A glycine on the face of a short helix marks this site, leaving a low spot among charged and nonpolar side chains, with a beta sheet alongside. The target is a DUF4251 domain-containing protein from Bacteroidota, and the binder is an antibody Fv, numbered sequentially along each chain. All structures and binding changes here are computed predictions, not measurements.

Target sequence: MKKLFFLCLLTASIFNCRAQIVHSAEHIILPLPKGAQKLTAQQVNTLTSLTNSQAISKFKLAPPYNFRFDNIVINIYNIGRNEASNNLTRKKASRDEGFSFLKRRGNNSYHSVIKDIYNKRALIVNYTYGGHVYCFVDIQNSDKTFTLPLKLSYPEADSVKAAGLLDDILNNAQFTQ

Starting binder: VH: QVQLQQSRAELARPGASVKMSCKASGYNFTSGVIQWVKQRPGQALEWIGYIVILLDIIKNNQKFKDKATLTADKSSSTAYMQLSSLTSDDSAVYYCARMYKYDDYWGQGTTLTVSS VL: DIVLTQSPAILSVTPGDSVSLSCRASQSIGNALHWYQQRSHESPRLLITYATKLTSGIPSRFSGNGSGTDFTLNINSVETEDFGMYFCQQRAQVPYTFGGGTKLEIK

This is the structural model for those sequences.
Amino acid sequence: MKKLFFLCLLTASIFNCRAQIVHSAEHIILPLPKGAQKLTAQQVNTLTSLTNSQAISKFKLAPPYNFRFDNIVINIYNIGRNEASNNLTRKKASRDEGFSFLKRRGNNSYHSVIKDIYNKRALIVNYTYGGHVYCFVDIQNSDKTFTLPLKLSYPEADSVKAAGLLDDILNNAQFTQ
Amino acid sequence: QVQLQQSRAELARPGASVKMSCKASGYNFTSGVIQWVKQRPGQALEWIGYIVILLDIIKNNQKFKDKATLTADKSSSTAYMQLSSLTSDDSAVYYCARMYKYDDYWGQGTTLTVSS
Amino acid sequence: DIVLTQSPAILSVTPGDSVSLSCRASQSIGNALHWYQQRSHESPRLLITYATKLTSGIPSRFSGNGSGTDFTLNINSVETEDFGMYFCQQRAQVPYTFGGGTKLEIK
């Protein structure tokens, strides 16, 4: 389920409190960035249909958990626990091939990397298309038994902000089993 | 507190190469983006490029594509910029800066002088 | 590349005056415009991010407005420590170009 953390910001509206959303699923707790807001199903449909023509085959069209932070959309998928979900090396190879059309079209923005982050691993795939950056992230526990897929999508102008957001997500994700 | 400590002033001859360092402390080095900026005396700031430390993603100003090479060493929390094929036009102060969400943190600058 | 044109190049004022510095982009950059102050012999300091957001530790006499192509940095009641160079930077697309600067000088 989700946990609410109340943060009181002293602004021009003195008592403007925003609860921090904590995404909680089987085996993982993921605190979202402060100020993140849940998206409605209509908002998800609009955003998904506009941004995903080349990426739709890699993720479900309607991800079950959808949030935004400013202009950054966060899509969270169900945790994977089988060998196919947990083989990040094979996932990376599959994504490298699946997005190879970008380079053939003169788009050299595609990057992929597997990183160790304390007691976690992550496969991180980035590319830019149509003025937007798409970042696919698979966060894995150290035992390589659970993998949480998520996606960030945002305008290029938000790239510095999104880099900080991704860092927060990766550091704050906690596997509970 | 966040601190970026840049390497000391360099004196170089035309045609040589130099490698400047930017040592980070007071935060997780993979957190944020390090940009590099050139400033000739009395002149405007000129953007060289950035590196997303977490991802090893490098974006360069095309003007500096063959001039500047950006790297980072996570084990020493240090970003580097190498300038090659130096000319007198490369004489400037070079800054590194961490861009993190709504904030910047700047190093003190490294002065490069290229003279015959 | 996106060109940022700052005007005026030099702005001479007396402490206590209120001033506006202009930055104009060669194409729309939305709100991806950031303002820096550089005092003599110092590193640049970020004042305003995303056109209007005041960064931590910057006095409230600084404010920014604008979107698209036309942006303004306002300094309400200039203080002696405000003299120096002011630069705008766009982060809408690489390269993250800077403007040529406005020198704010006494009198």

The first step puts threonine in place of heavy-chain Asn28, histidine in place of heavy-chain Ser31 and arginine in place of light-chain Ala92. The serine hydrogen-bonds to target Asp167, while the asparagine grazes target Asn171 and the alanine grazes target Glu156 and Ala157. This variant is predicted to bind far more loosely. No reliable complex emerges, and no single mutation can be blamed.

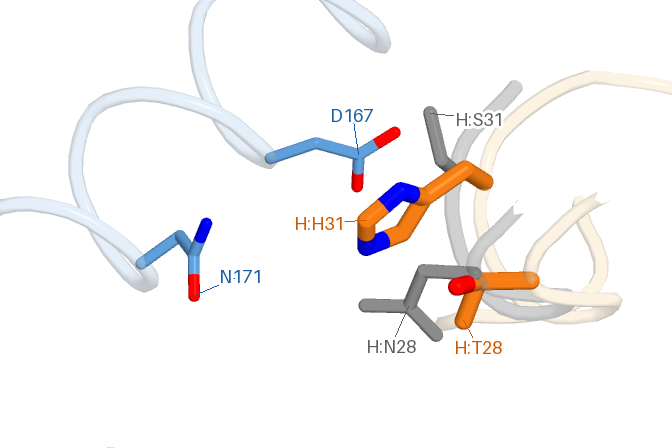
Heavy-chain histidine in place of Ser31 and threonine in place of Asn28, near target Asp167 and Asn171, with old side chains gray, new ones orange and target residues blue. These views use one predicted model apiece and draw its polar contacts as dashes; the text counts only contacts that most of the models share.

Next comes tyrosine alone in place of heavy-chain Ser31, the partner of target Asp167. Predicted affinity is essentially unaltered. The ring rests against target Asp167 and Asn171, and the heavy-chain Gly32 backbone bonds to the aspartate, apparently an even trade. The parent sequence stays.

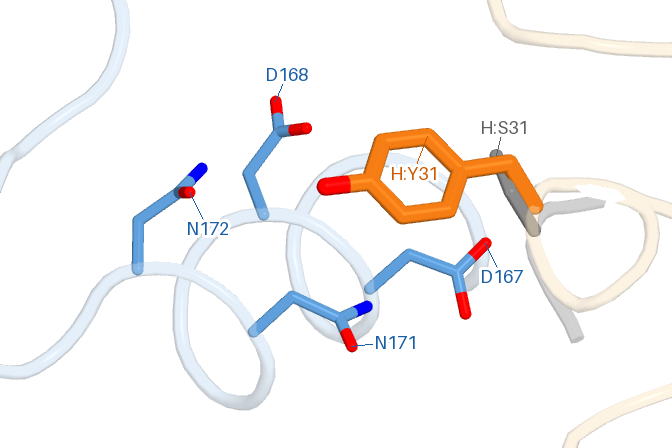
Tyrosine in place of heavy-chain Ser31, with target Asp167, Asp168, Asn171 and Asn172.

Leucine goes in place of heavy-chain Lys101, which lies over target Gly164 and forms a salt bridge with Asp168. Binding-wise, the modelled variant is unchanged. Leucine meets target Lys161 and Gly164, while heavy-chain Thr30 and Leu54 pick up target Asp167. The salt bridge seems replaceable, but the mutation is not kept.

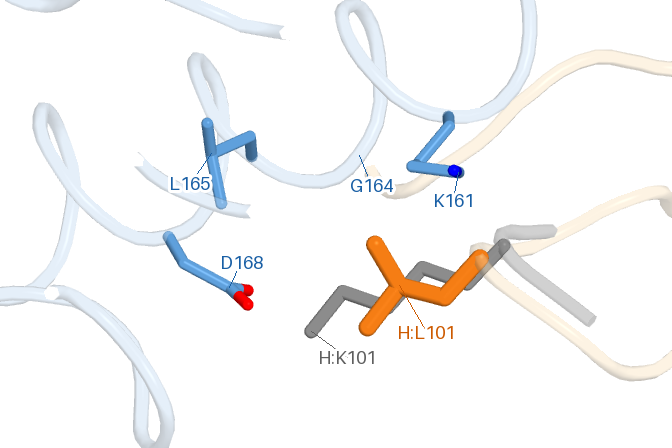
Leucine in place of heavy-chain Lys101, with target Lys161, Gly164, Leu165 and Asp168.

The next step combines proline in place of heavy-chain Lys101, glutamate in place of light-chain Ala32 and glycine in place of light-chain Tyr50. The lysine pairs with target Asp168, the alanine brushes target Ala157 and the tyrosine leans on target Lys161. With these, we expect much looser binding. The complex is too uncertain to read; a constrained loop, the added charge or the missing ring could each contribute.

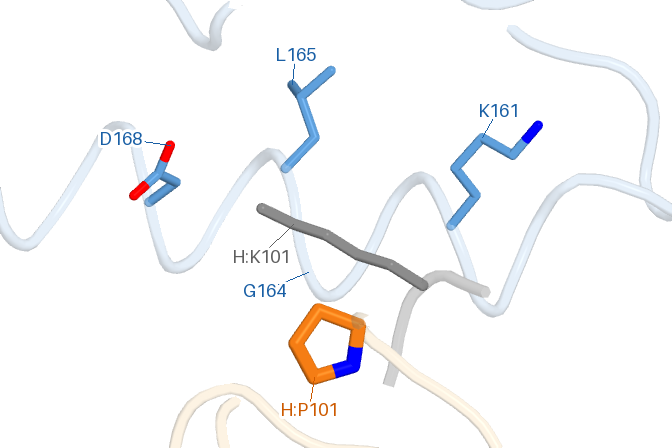
Proline in place of heavy-chain Lys101, with target Lys161, Gly164, Leu165 and Asp168.

Now tyrosine goes in place of heavy-chain Val52, glycine in place of heavy-chain Lys101 and glutamine in place of light-chain Arg91. Valine skims target Ala163, lysine holds its salt bridge, and arginine skims target Glu156, Ala157 and Val160. The variant is predicted to bind much like the parent sequence, which stays. Glycine makes no lasting contact, but tyrosine covers target Ala163 and hydrogen-bonds to its backbone and to Asp167, so gains may offset losses.

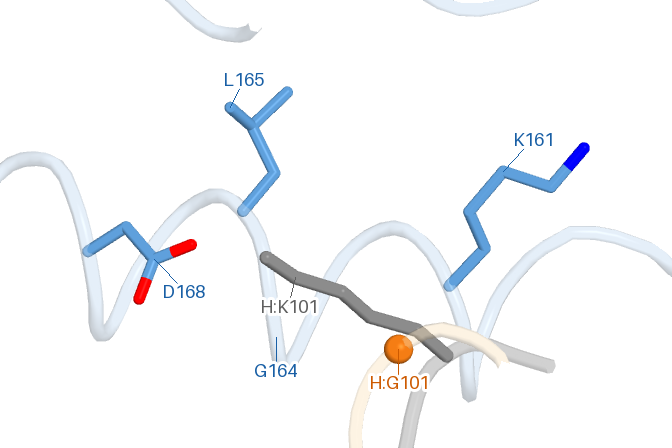
Glycine in place of heavy-chain Lys101, with target Lys161, Gly164, Leu165 and Asp168.

Tyrosine is tried in place of heavy-chain Lys101, still contacting target Gly164 and Asp168. Predicted affinity is greatly improved. The tyrosine packs against target Phe69, Lys161, Gly164, Leu165 and Asp168, hydrogen-bonding to Asp168 and the backbones of Gly164 and Leu165. Light-chain Tyr50 also gains a bond to the target Ala157 backbone. A flat ring probably suits the space over the glycine, and its hydroxyl offers polar contacts that leucine cannot. This becomes the parent sequence.

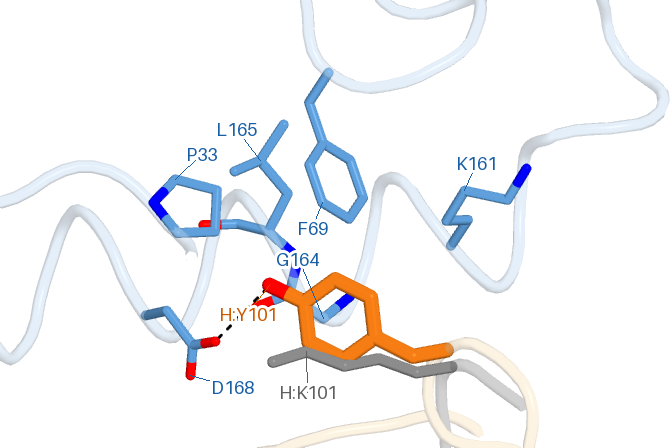
Tyrosine in place of heavy-chain Lys101, with target Pro33, Phe69, Lys161, Gly164, Leu165 and Asp168.

The following step places leucine in place of heavy-chain Met99, lysine in place of light-chain Leu54 and tryptophan in place of light-chain Tyr96. Methionine sits against target Val160, tyrosine just reaches target Ser159 and Val160, and light-chain Leu54 has no stable contact. Binding-wise, the computed variant is improved. The new leucine and tryptophan join heavy-chain Val33 around target Val160, the lysine stays clear, and heavy-chain Tyr102 loses a bond to target Asp70. Better burial of the target valine is a plausible cause, though no mutation is isolated. All three carry forward.

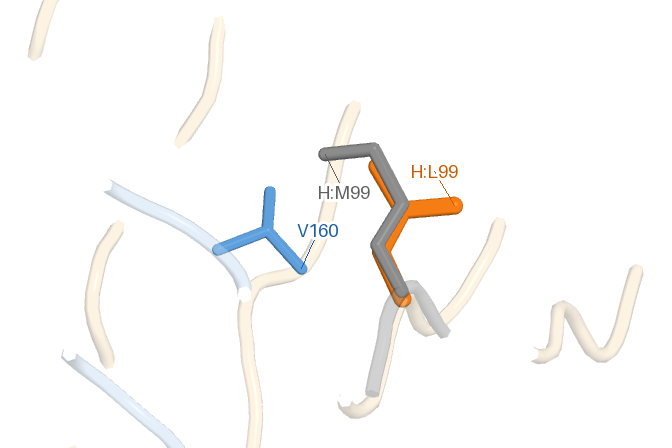
Leucine in place of heavy-chain Met99, with target Val160.

Leucine then goes in place of light-chain Arg91, which lightly touches target Glu156, Ala157 and Val160. Here the expected result is looser binding, and arginine stays. Leucine makes the same faint contacts, so they do not explain the loss.

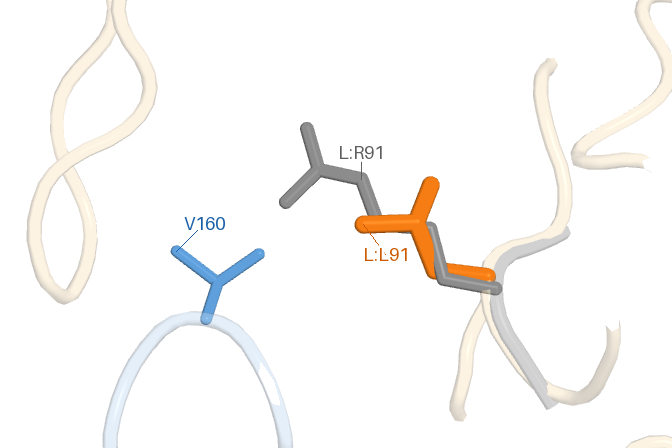
Leucine in place of light-chain Arg91, with target Val160.

Asparagine in place of heavy-chain Val52 changes a residue that only grazes target Ala163. This variant is predicted to bind more tightly and becomes the parent sequence. Asparagine also only grazes the alanine, but heavy-chain Thr30 now packs against target Ile117 and hydrogen-bonds to Tyr118, while heavy-chain Val33 leaves target Val160. The benefit may be indirect, through loop positioning.

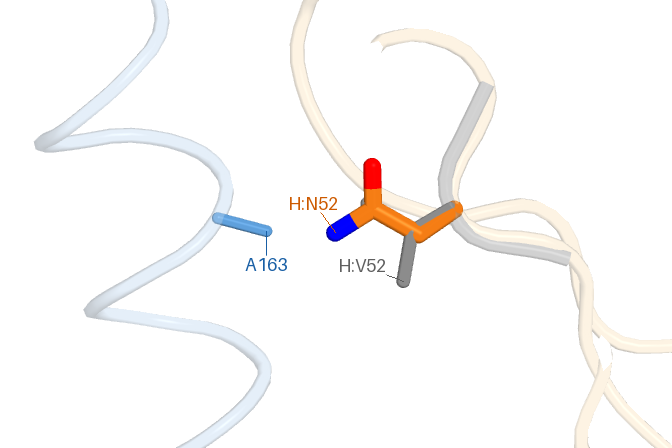
Asparagine in place of heavy-chain Val52, with target Ala163.

Leucine is tested in place of heavy-chain Ile57, which rests on target His111 and Asn126 in the sheet. Predicted affinity is about unaltered. Leucine keeps only the histidine, and packing on target Leu165 and Leu166 slips elsewhere. Either isomer seems adequate, and isoleucine is retained.

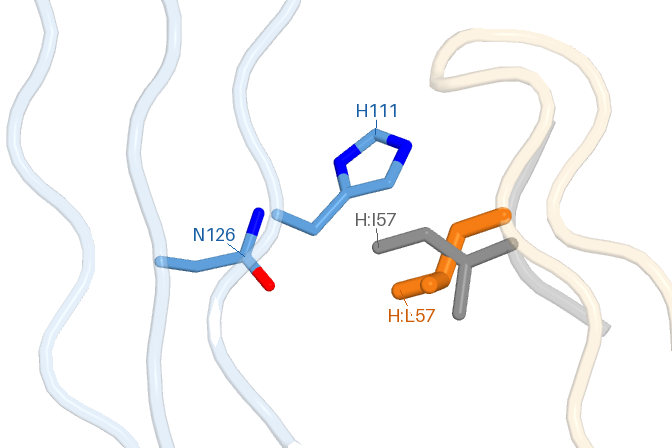
Leucine in place of heavy-chain Ile57, with target His111 and Asn126.

Glycine goes in place of heavy-chain Tyr100, which covers target Gly164. Binding-wise, the modelled variant is impaired and is set aside. Glycine scarcely reaches target Val160, and heavy-chain Leu55 loses target Leu166. Removing the ring probably uncovers the helix and loosens the loop.

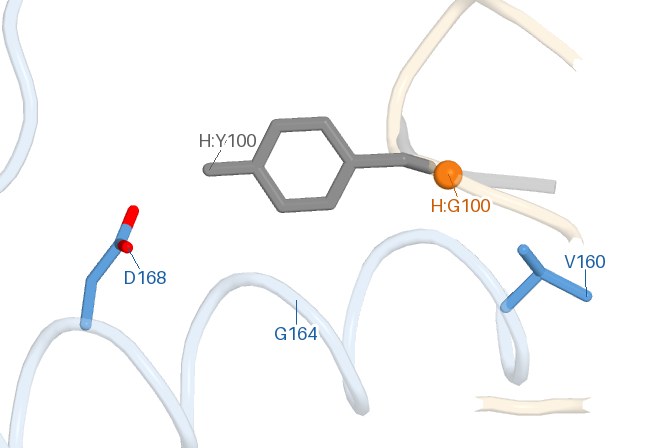
Glycine in place of heavy-chain Tyr100, with target Val160, Gly164 and Asp168.

Another step brings proline in place of heavy-chain Tyr100, leucine in place of heavy-chain Tyr101 and arginine in place of light-chain Tyr50. The heavy-chain rings cover target Gly164 and its surroundings, while the light-chain ring contacts target Ala157 and Lys161. With these mutations, we expect far looser binding, and the parent sequence stays. No dependable pose appears. Losing three rings from the helix is a likely cause, but their shares cannot be separated.

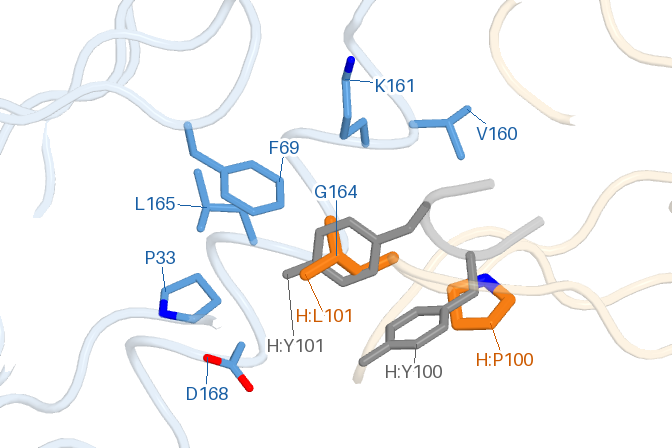
Heavy-chain leucine in place of Tyr101 and proline in place of Tyr100, with target Phe69, Val160, Lys161, Gly164, Leu165 and Asp168.

Tryptophan goes in place of heavy-chain Asn52, which just touches target Ala163. The variant is predicted to bind about as well as the parent sequence. The indole packs against target Ala163, Leu166 and Asp167 and hydrogen-bonds to the aspartate, but heavy-chain Thr30 trades its contacts with target Ile117, Tyr118 and Asp167 for Asn171. The changes seem to cancel, and asparagine stays.

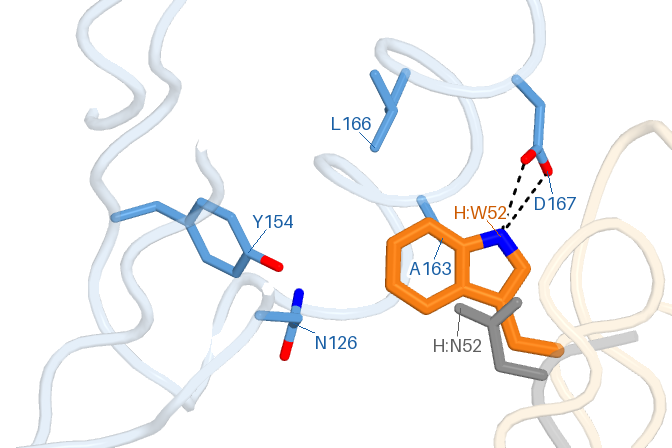
Tryptophan in place of heavy-chain Asn52, with target Asn126, Tyr154, Ala163, Leu166 and Asp167.

Histidine is tried in place of heavy-chain Gly32, which lies at the edge of contact with target Ala163 and Gly164. Predicted affinity is compromised, so glycine stays. Histidine finds no steady partner, and heavy-chain Thr30 again loses target Ile117, Tyr118 and Asp167. The added bulk may shift the loop without offering anything in return.

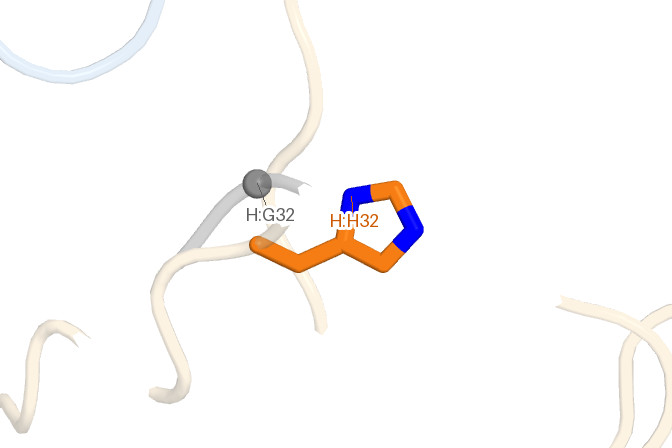
Histidine in place of heavy-chain Gly32, with no target residue near enough to draw.

The best design carries heavy-chain Asn52, Leu99 and Tyr101 with light-chain Lys54 and Trp96. It is predicted to bind far better than the start, with a confidently modelled interface.

Final binder: VH: QVQLQQSRAELARPGASVKMSCKASGYNFTSGVIQWVKQRPGQALEWIGYINILLDIIKNNQKFKDKATLTADKSSSTAYMQLSSLTSDDSAVYYCARLYYYDDYWGQGTTLTVSS VL: DIVLTQSPAILSVTPGDSVSLSCRASQSIGNALHWYQQRSHESPRLLITYATKKTSGIPSRFSGNGSGTDFTLNINSVETEDFGMYFCQQRAQVPWTFGGGTKLEIK

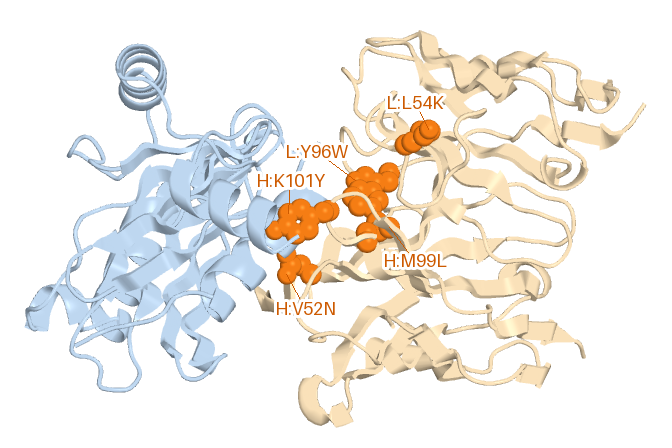
The whole final complex, with the target pale blue, the binder pale orange and side chains that differ from the start as orange spheres.

The predictions favor aromatic cover over target Gly164: above all, tyrosine at heavy-chain 101, combining packing with a hydrogen bond to target Asp168, and the neighbouring ring of heavy-chain Tyr100. They appear to favor nonpolar bulk around target Val160, from heavy-chain Leu99 and light-chain Trp96, while heavy-chain Tyr102 and light-chain Tyr50 lean on target Lys161. Toward the sheet, the favored model keeps aliphatic heavy-chain Leu54, Leu55 and Ile57, a salt bridge from heavy-chain Asp56 to target Lys115, and heavy-chain Thr30 bonded to target Tyr118 and Asp167, though of these only Ile57 is varied.

At heavy-chain 52, asparagine is favored over valine, and tryptophan adds nothing further; nor does tyrosine help at heavy-chain 31. The predictions disfavor histidine at heavy-chain 32, leucine at light-chain 91, glycine at heavy-chain 100, and combinations that put proline in the heavy chain's third binding loop while removing light-chain Tyr50.